# Shaping a nanobody against an Agrobacterium carrier domain

The target is a carrier domain-containing protein from Agrobacterium vitis.

Target sequence: MTMCDEQAQAQAQAQAQAQALVRHLIAESTEGRVDGATIEDAQGLHEFGIDSLATVSLLVSLAEKTHVDLEDFLDDLETPRSVGELVSLAKTFMLSKPIDA

Starting nanobody, numbered sequentially along the chain: QVQLVESGGGSVQPGGSLRLSCVVSGYSIIDLIMGWFRQVPGKGLEWVSGIDGNTLSTYYADSVKGRFTISQDNAKNTVYLQMNSLKPEDTAMYYCAAFDIDDETNRITMYWGKGTQVTVSS

Predicted structure:
């Protein structure tokens, strides 16, 4: 019925993990001023006072937490501007295992 | 073409000091996020310190706070890492890196130096 069910499960799990990680990292970036549970995907990172250095710090932390070599990814990635874009990047890092094809 | 050239590495005893320099050519450091990473063979890179060339905001890893200071000299287009109270666990290859965040293209580009070795041993 659903030979795509396993892929959909993996995508949903990665999405949930990515959302949790990103919200945690944003809350840490604000030193607890923002409760991670209140963060919405549509919010821009600027709404949390996240500047360019903090954006780099989030990317480095994300790579570290997902065990990704940052230099393998940065040349090919767009700068995340919103929570949702950062979640998408985190999901990409979490699913960066070798792909058949 | 952007080039980053590190210098100032060497061998020191525990408690000693070194100052690393990273001379940048091909781009102004005021438009970059500059940073220092370090790597022990067989381990991943650790982000040690960073500085925003425009705002002068700084970042330090917990393991180096209070001992290391990042700074820059815009006239020389150079970034420094002053390393005081060095410990054996600070032994690593130190790399200068630059992040170019381009608001127009919405892309991040990263440039690396070749590294300079720091060895702290008694």
């Amino acid at each position: 019925m659903t030979m795509c069910d396993e892929q959909a499960q993996a995508q949903a799990q990665a999405q949930a993990q990515a959302q949790a990680l990103v919200r945690h990292l944003i809350a840490e970036s604000t030193e607890g001023r923002v409760d991670g549970a209140t963060i919405e995907d549509a919010q821009g990172l600027h709404e949390f006072g996240i500047d360019s250095l903090a954006t780099v710090s989030l990317l480095v932390s994300l790579a570290e937490k997902t065990h990704v070599d940052l230099e393998d990814f940065l040349d090919d990635l767009e700068t995340p501007r919103s929570v949702g874009e950062l979640v998408s990047l985190a999901k990409t890092f979490m699913l960066s295992k070798p792909i058949d094809a | 073409q952007v080039q980053l050239v590190e210098s100032g590495g060497g061998s020191v005893q525990p408690g000693g000091s070194l100052r690393l320099s990273c001379v940048v050519s091909g781009y102004s450091i005021i438009d970059l996020i500059m940073g220092w990473f370090r790597q022990v063979p067989g381990k991943g890179l650790e982000w040690v310190s960073g500085i925003d060339g425009n705002t002068l905001s700084t970042y330090y890893a917990d393991s180096v706070k209070g001992r290391f200071t990042i700074s820059q000299d815009n006239a020389k287009n150079t970034v420094y890492l002053q390393m005081n109270s060095l410990k054996p666990e600070d032994t690593a290859m130190y790399y200068c890196a630059a992040f170019d965040i381009d608001d127009e293209t919405n892309r991040i580009t990263m440039y690396w130096g070749k590294g300079t070795q720091v060895t702290v041993s008694s």

Every structure and binding effect described here is a computational prediction, not a measurement.

## The CDR3 base and CDR2

The first design makes M110F in the binder's CDR3 loop, where methionine rests against target L74. Its predicted affinity comes out about even with that of the parent, the best design so far. The ring trades L74 for target L70, F73 and L77, apparently an equal exchange of hydrophobic contacts, and is not kept.

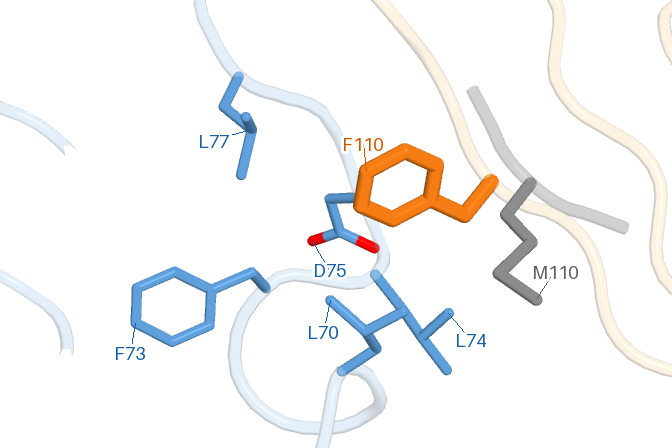
M110F near target L70, F73, L74 and L77, with the old side chain gray, the new one orange and target residues blue. Here and below, any dashes link polar atoms that lie close in one sampled model; the text counts only contacts that most of the models share.

Next come D52E and S57G in CDR2. Binder D52 sits near the like-charged target D51, while binder S57 grazes target D51 and L53. The pair renders the binder less potent in the prediction. Glutamate preserves the repulsion, and glycine brushes only L53 and may loosen the loop, so either could be responsible.

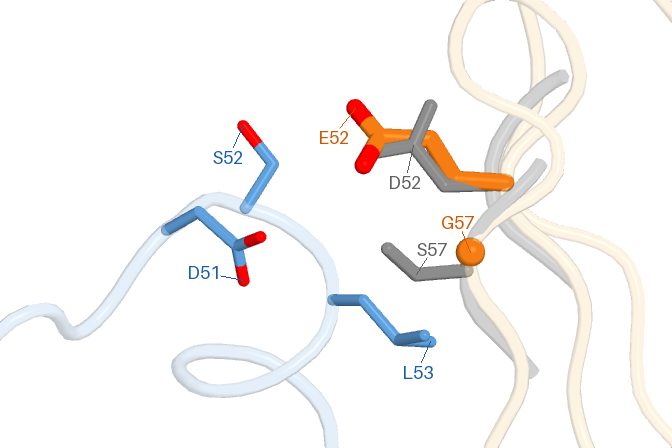
D52E and S57G beside target D51, S52 and L53.

## Hydrophobic contacts from CDR1 and CDR3

I33S and I101L change a CDR1 residue lying against target S52, L53 and V56, and a CDR3 residue touching S52. The binder bearing both is predicted to engage far less tightly than the parent. No reliable pose emerges. Losing I33's hydrophobic bulk is a plausible cause, though I101L may contribute.

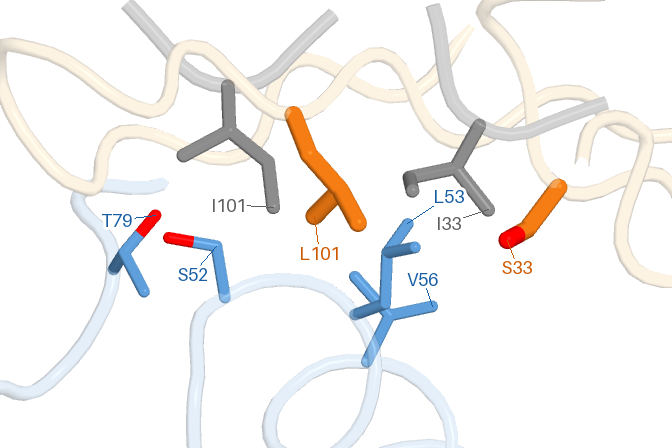
I33S and I101L with target S52, L53, V56 and T79.

I108H replaces a CDR3 isoleucine nestled against target L74 and T79. Carrying it, the binder is expected to bind far worse than the parent. The model cannot place this design with confidence; a polar ring probably suits the greasy surface around L74 poorly.

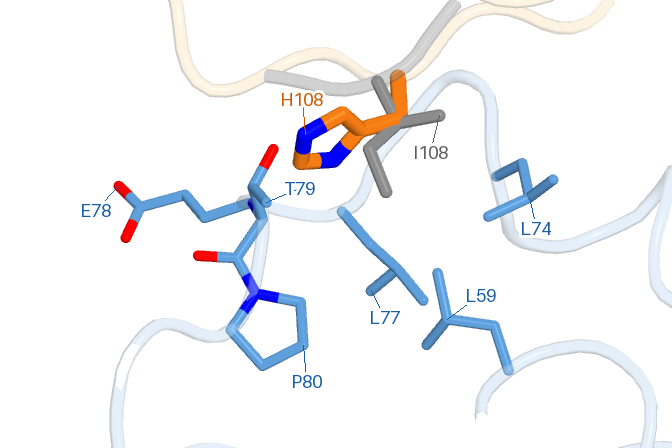
I108H laid onto the parent's pose, near target L59, L74, L77 and T79.

The same isoleucine, against target L74 and T79, is now altered by I108L. The computed grip tightens, and this design becomes the parent. Leucine keeps the L74 contact, and its backbone hydrogen-bonds to the backbone of target D76 and L77. Moving the side chain's branch away from the main chain may let the loops pair more closely. Elsewhere, binder F37 reaches target L70 and binder W47 bonds to target S57, while the losses include binder D103's salt bridge to target R81.

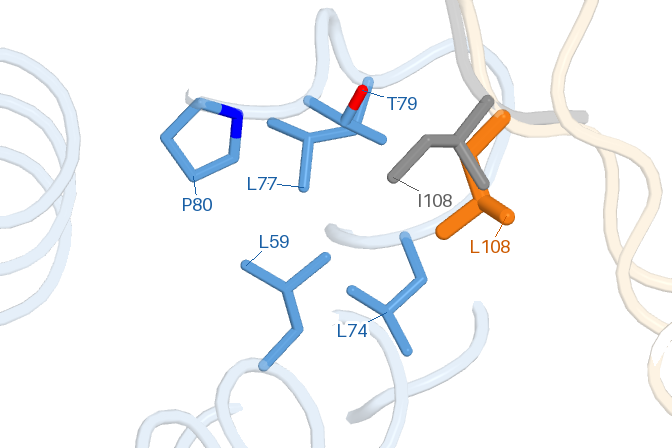
I108L among target L59, L74, L77 and T79.

I51L and L108E change a CDR2 residue that skims target L53 and the new leucine against target L74. As a result, predicted affinity drops sharply. There is no trustworthy pose to inspect, but a negative charge among hydrophobic residues, close to target D75 and D76, is the likelier culprit.

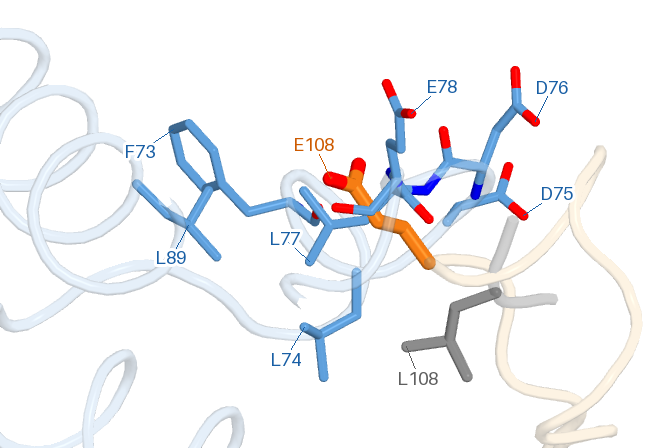
L108E laid onto the parent's pose, near target L74, D75, D76 and L77.

## Around the target's D51 and D75

S57R and M110L come next. In the parent, binder S57 hydrogen-bonds to target D51, and M110 leans on target L74. The variant's modelled affinity comes out ahead, so both mutations join I108L in the parent. Arginine forms a salt bridge with D51, while L110 retains L74 and adds a backbone hydrogen bond to target D75. Complementary charge and a better-seated CDR3 are both reasonable explanations, and this design cannot separate them.

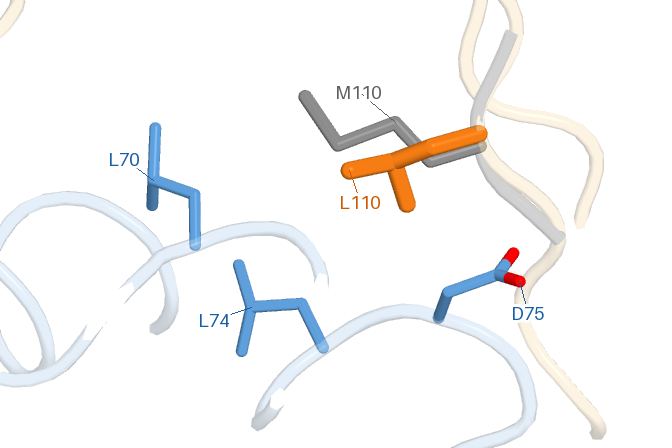
M110L beside target L70, L74 and D75.

In CDR3, D100L and T109S replace an aspartate with no stable target contact and a threonine that only brushes target D75. They leave the binder's predicted potency about the same, and neither is kept. The new residues are similarly uninvolved, which probably explains the tolerance.

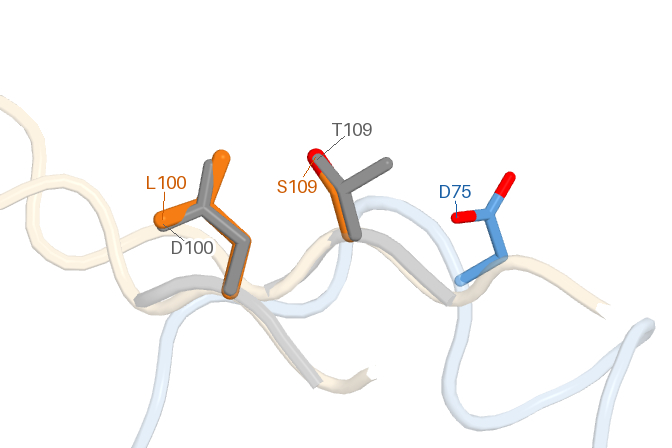
T109S and D100L, with target D75.

I51L now accompanies T109N, at binder positions that lightly touch target L53 and D75, respectively. This design is modelled to engage less tightly than the parent. L51 still skims L53, but N109 has no lasting contact. Binder I33 also loses target V56, and binder F37 loses target L70, and binder R107 gives up its bond to the target's D76 backbone. That suggests a shift across the interface, which either mutation could cause.

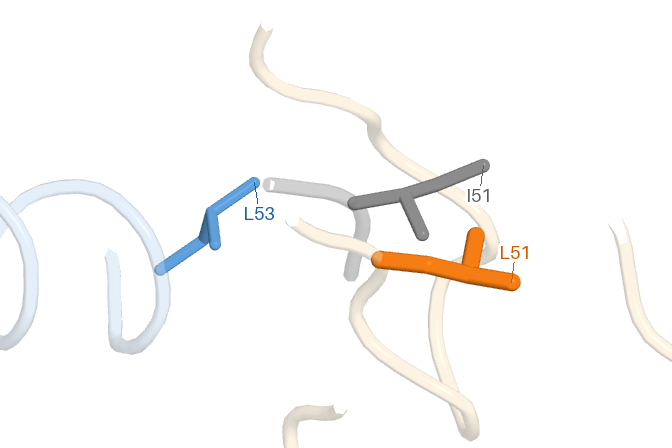
I51L next to target L53.

## CDR3 along the target's L74 to R81 stretch

T105R changes a binder threonine that just reaches target E78. Carrying it, the binder is predicted to bind worse than the parent. Despite the acidic neighbour, arginine finds no steady partner. Binder D103 and N106 gain bonds to target R81, while binder I101 and N106 lose contacts with target T79, apparently a poor trade.

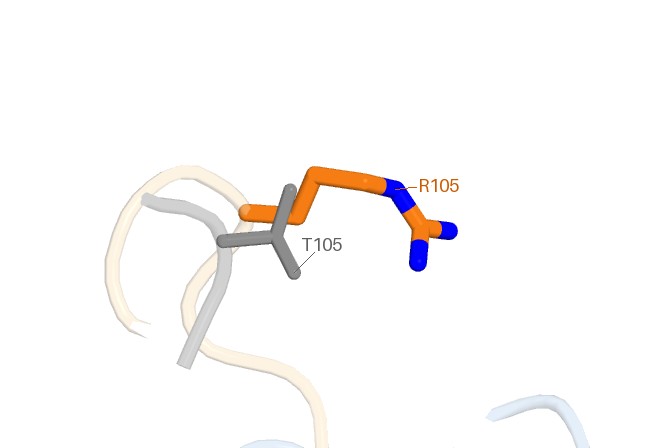
T105R, with no target residue close enough to draw.

The binder is next altered by F99W and L108M. Its F99 lies against target V56 and V60, while L108 touches target L74 and pairs with the D76 and L77 backbone. The computed grip loosens. Tryptophan adds target L74 and methionine adds target L59 and L77, but the backbone bond to D76 disappears, along with some T79 contacts. Extra packing may come at the cost of loop alignment.

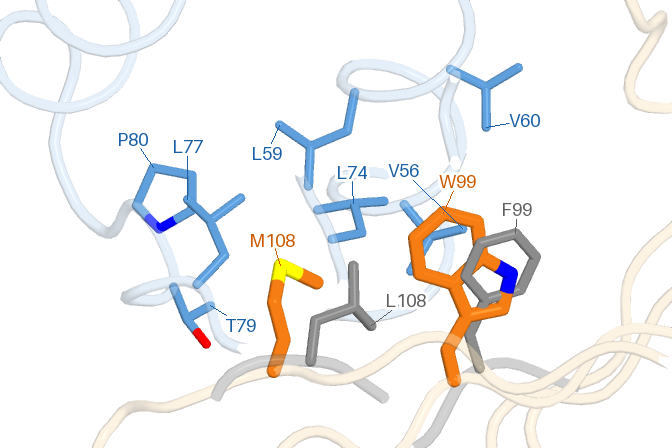
L108M and F99W among target V56, L59, V60, L74 and L77.

N106S shortens a binder residue that touches target T79 and R81 and hydrogen-bonds to T79 through both side chain and backbone. Predicted affinity holds, and the parent stays. Serine keeps only the bonds made by its backbone, suggesting that these matter more than asparagine's side chain.

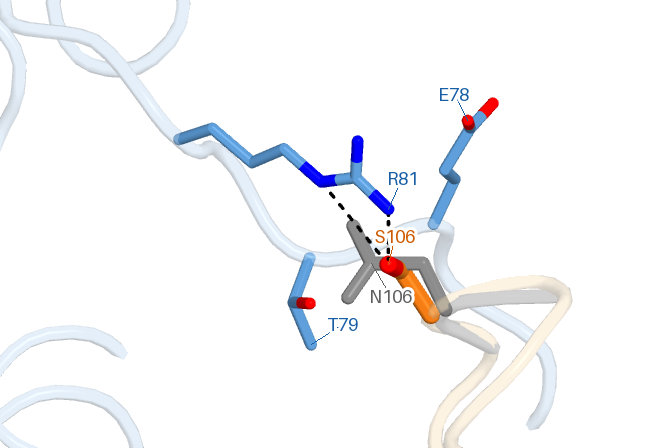
N106S beside target E78, T79 and R81.

L108F and T109S revisit the binder leucine on target L74 and the threonine grazing target D75. Set against the parent, the variant's computed affinity comes out behind. Phenylalanine preserves the backbone pairing and also reaches target V56, L59 and L77, yet binder I101 and N106 again lose contacts with target T79. The larger ring may displace that part of CDR3.

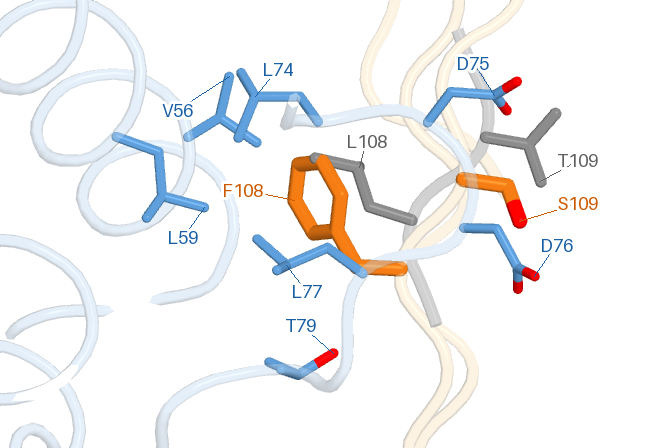
L108F and T109S with target V56, L59, L74, D76 and L77.

N106Y and L110P replace the binder asparagine bonded to target T79 and the leucine contacting target L74 and D75. Together they render the binder far less potent in the prediction, and no dependable pose remains. Proline cannot donate a backbone hydrogen bond and tyrosine may crowd T79, so either could disrupt the loop.

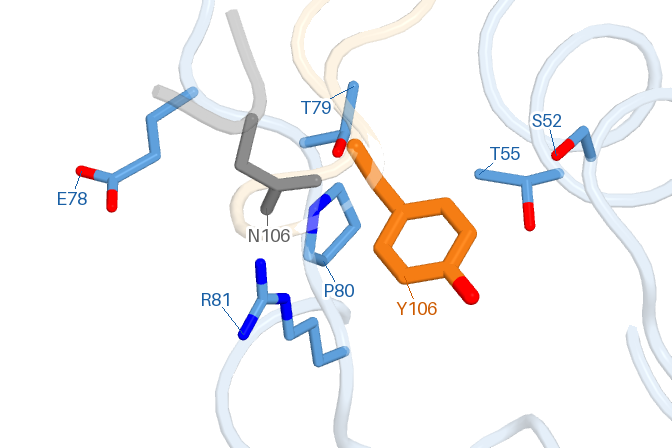
N106Y laid onto the parent's pose, near target E78, T79, P80 and R81.

T109S now appears alone, at the binder's glancing contact with target D75. This design is expected to engage about as tightly as the parent, and is not carried forward. Serine brushes D75 much as threonine does, which points to L108F as the cause of the earlier pair's decline.

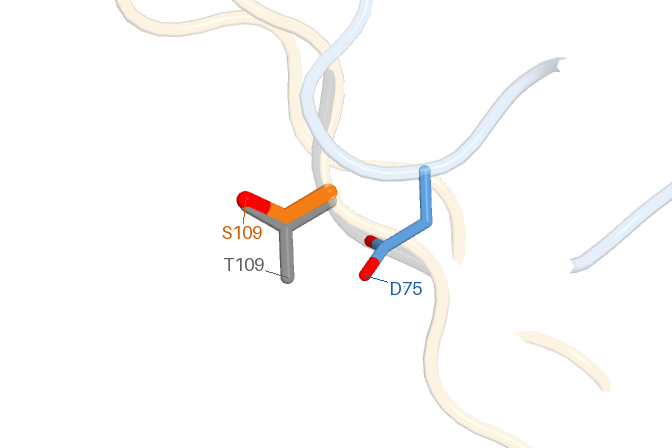
T109S next to target D75.

E104Y changes a CDR3 glutamate with no persistent target contact. Carrying it, the binder is predicted to bind like the parent, which stays in place. Tyrosine finds no partner either, so this position probably faces solvent.

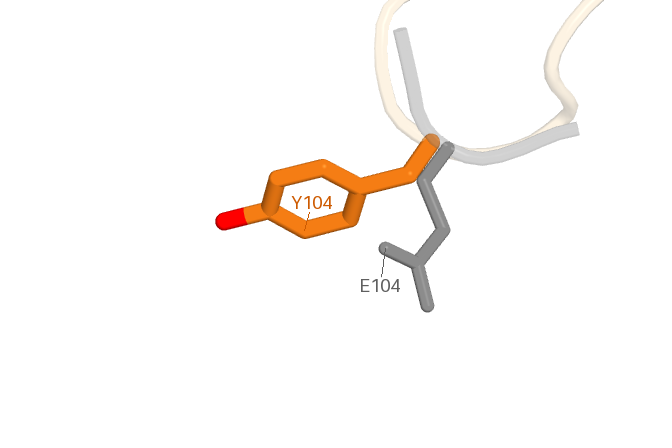
E104Y, with no target residue near enough to show.

N106D and L108E alter the binder residues that hold target T79 and L74, respectively. The modelled grip loosens drastically, leaving no credible pose. Both add negative charge beside an acidic target loop. L108E features in another large drop too, making it a strong suspect, although it is never tested alone.

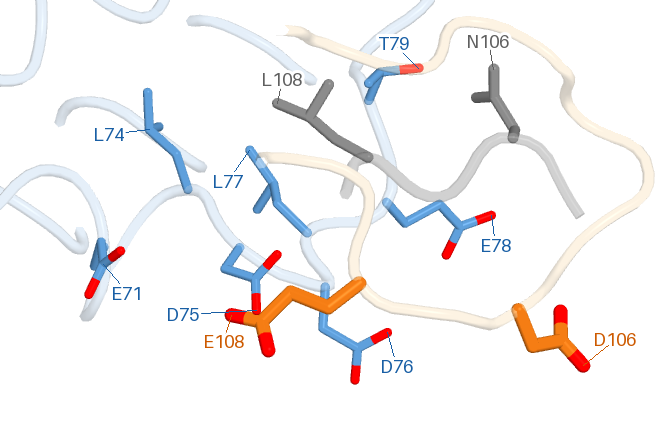
L108E and N106D laid onto the parent's pose, near target L74, D75, D76, E78 and T79.

## What this target wants

The best design carries S57R, I108L and M110L. It is predicted to bind better than the starting nanobody, with moderate confidence in the modelled interface.

Final sequence: QVQLVESGGGSVQPGGSLRLSCVVSGYSIIDLIMGWFRQVPGKGLEWVSGIDGNTLRTYYADSVKGRFTISQDNAKNTVYLQMNSLKPEDTAMYYCAAFDIDDETNRLTLYWGKGTQVTVSS

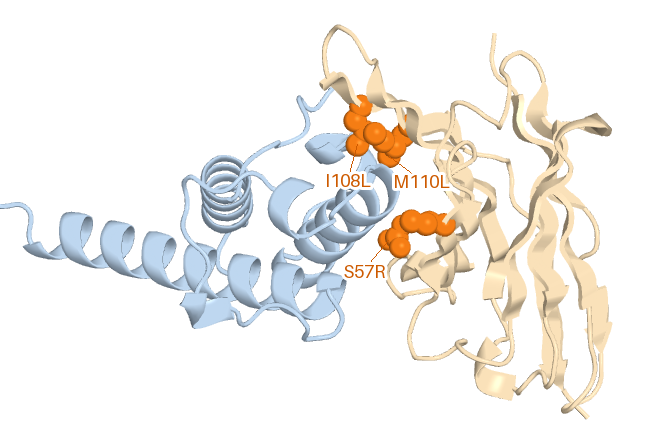
The final complex, with the target pale blue, the binder pale orange and side chains that differ from the start as orange spheres.

The predictions favor a CDR3 whose backbone pairs with target D76, L77 and T79. Binder position 108 does best with leucine: histidine is far worse, and designs with methionine or phenylalanine fall behind despite touching more of the target. Position 110 suits a hydrophobic side chain, and 106 accepts asparagine or serine. Positions 100 and 104 tolerate the changes tried, as 109 does serine.

Across the target's helices, the modelled interface rests on the binder's hydrophobic and aromatic I33, F37, L45, W47, Y59, F99 and W112. Arginine at binder position 57 complements target D51, although its benefit is seen only together with M110L.

The predictions argue against polar or acidic residues at 108 and changes that pull CDR3 away from target T79. Paired mutations also cast suspicion on serine at 33 and proline at 110. Here, a side chain that preserves the loop's backbone fit appears to be worth more than one that simply adds contacts.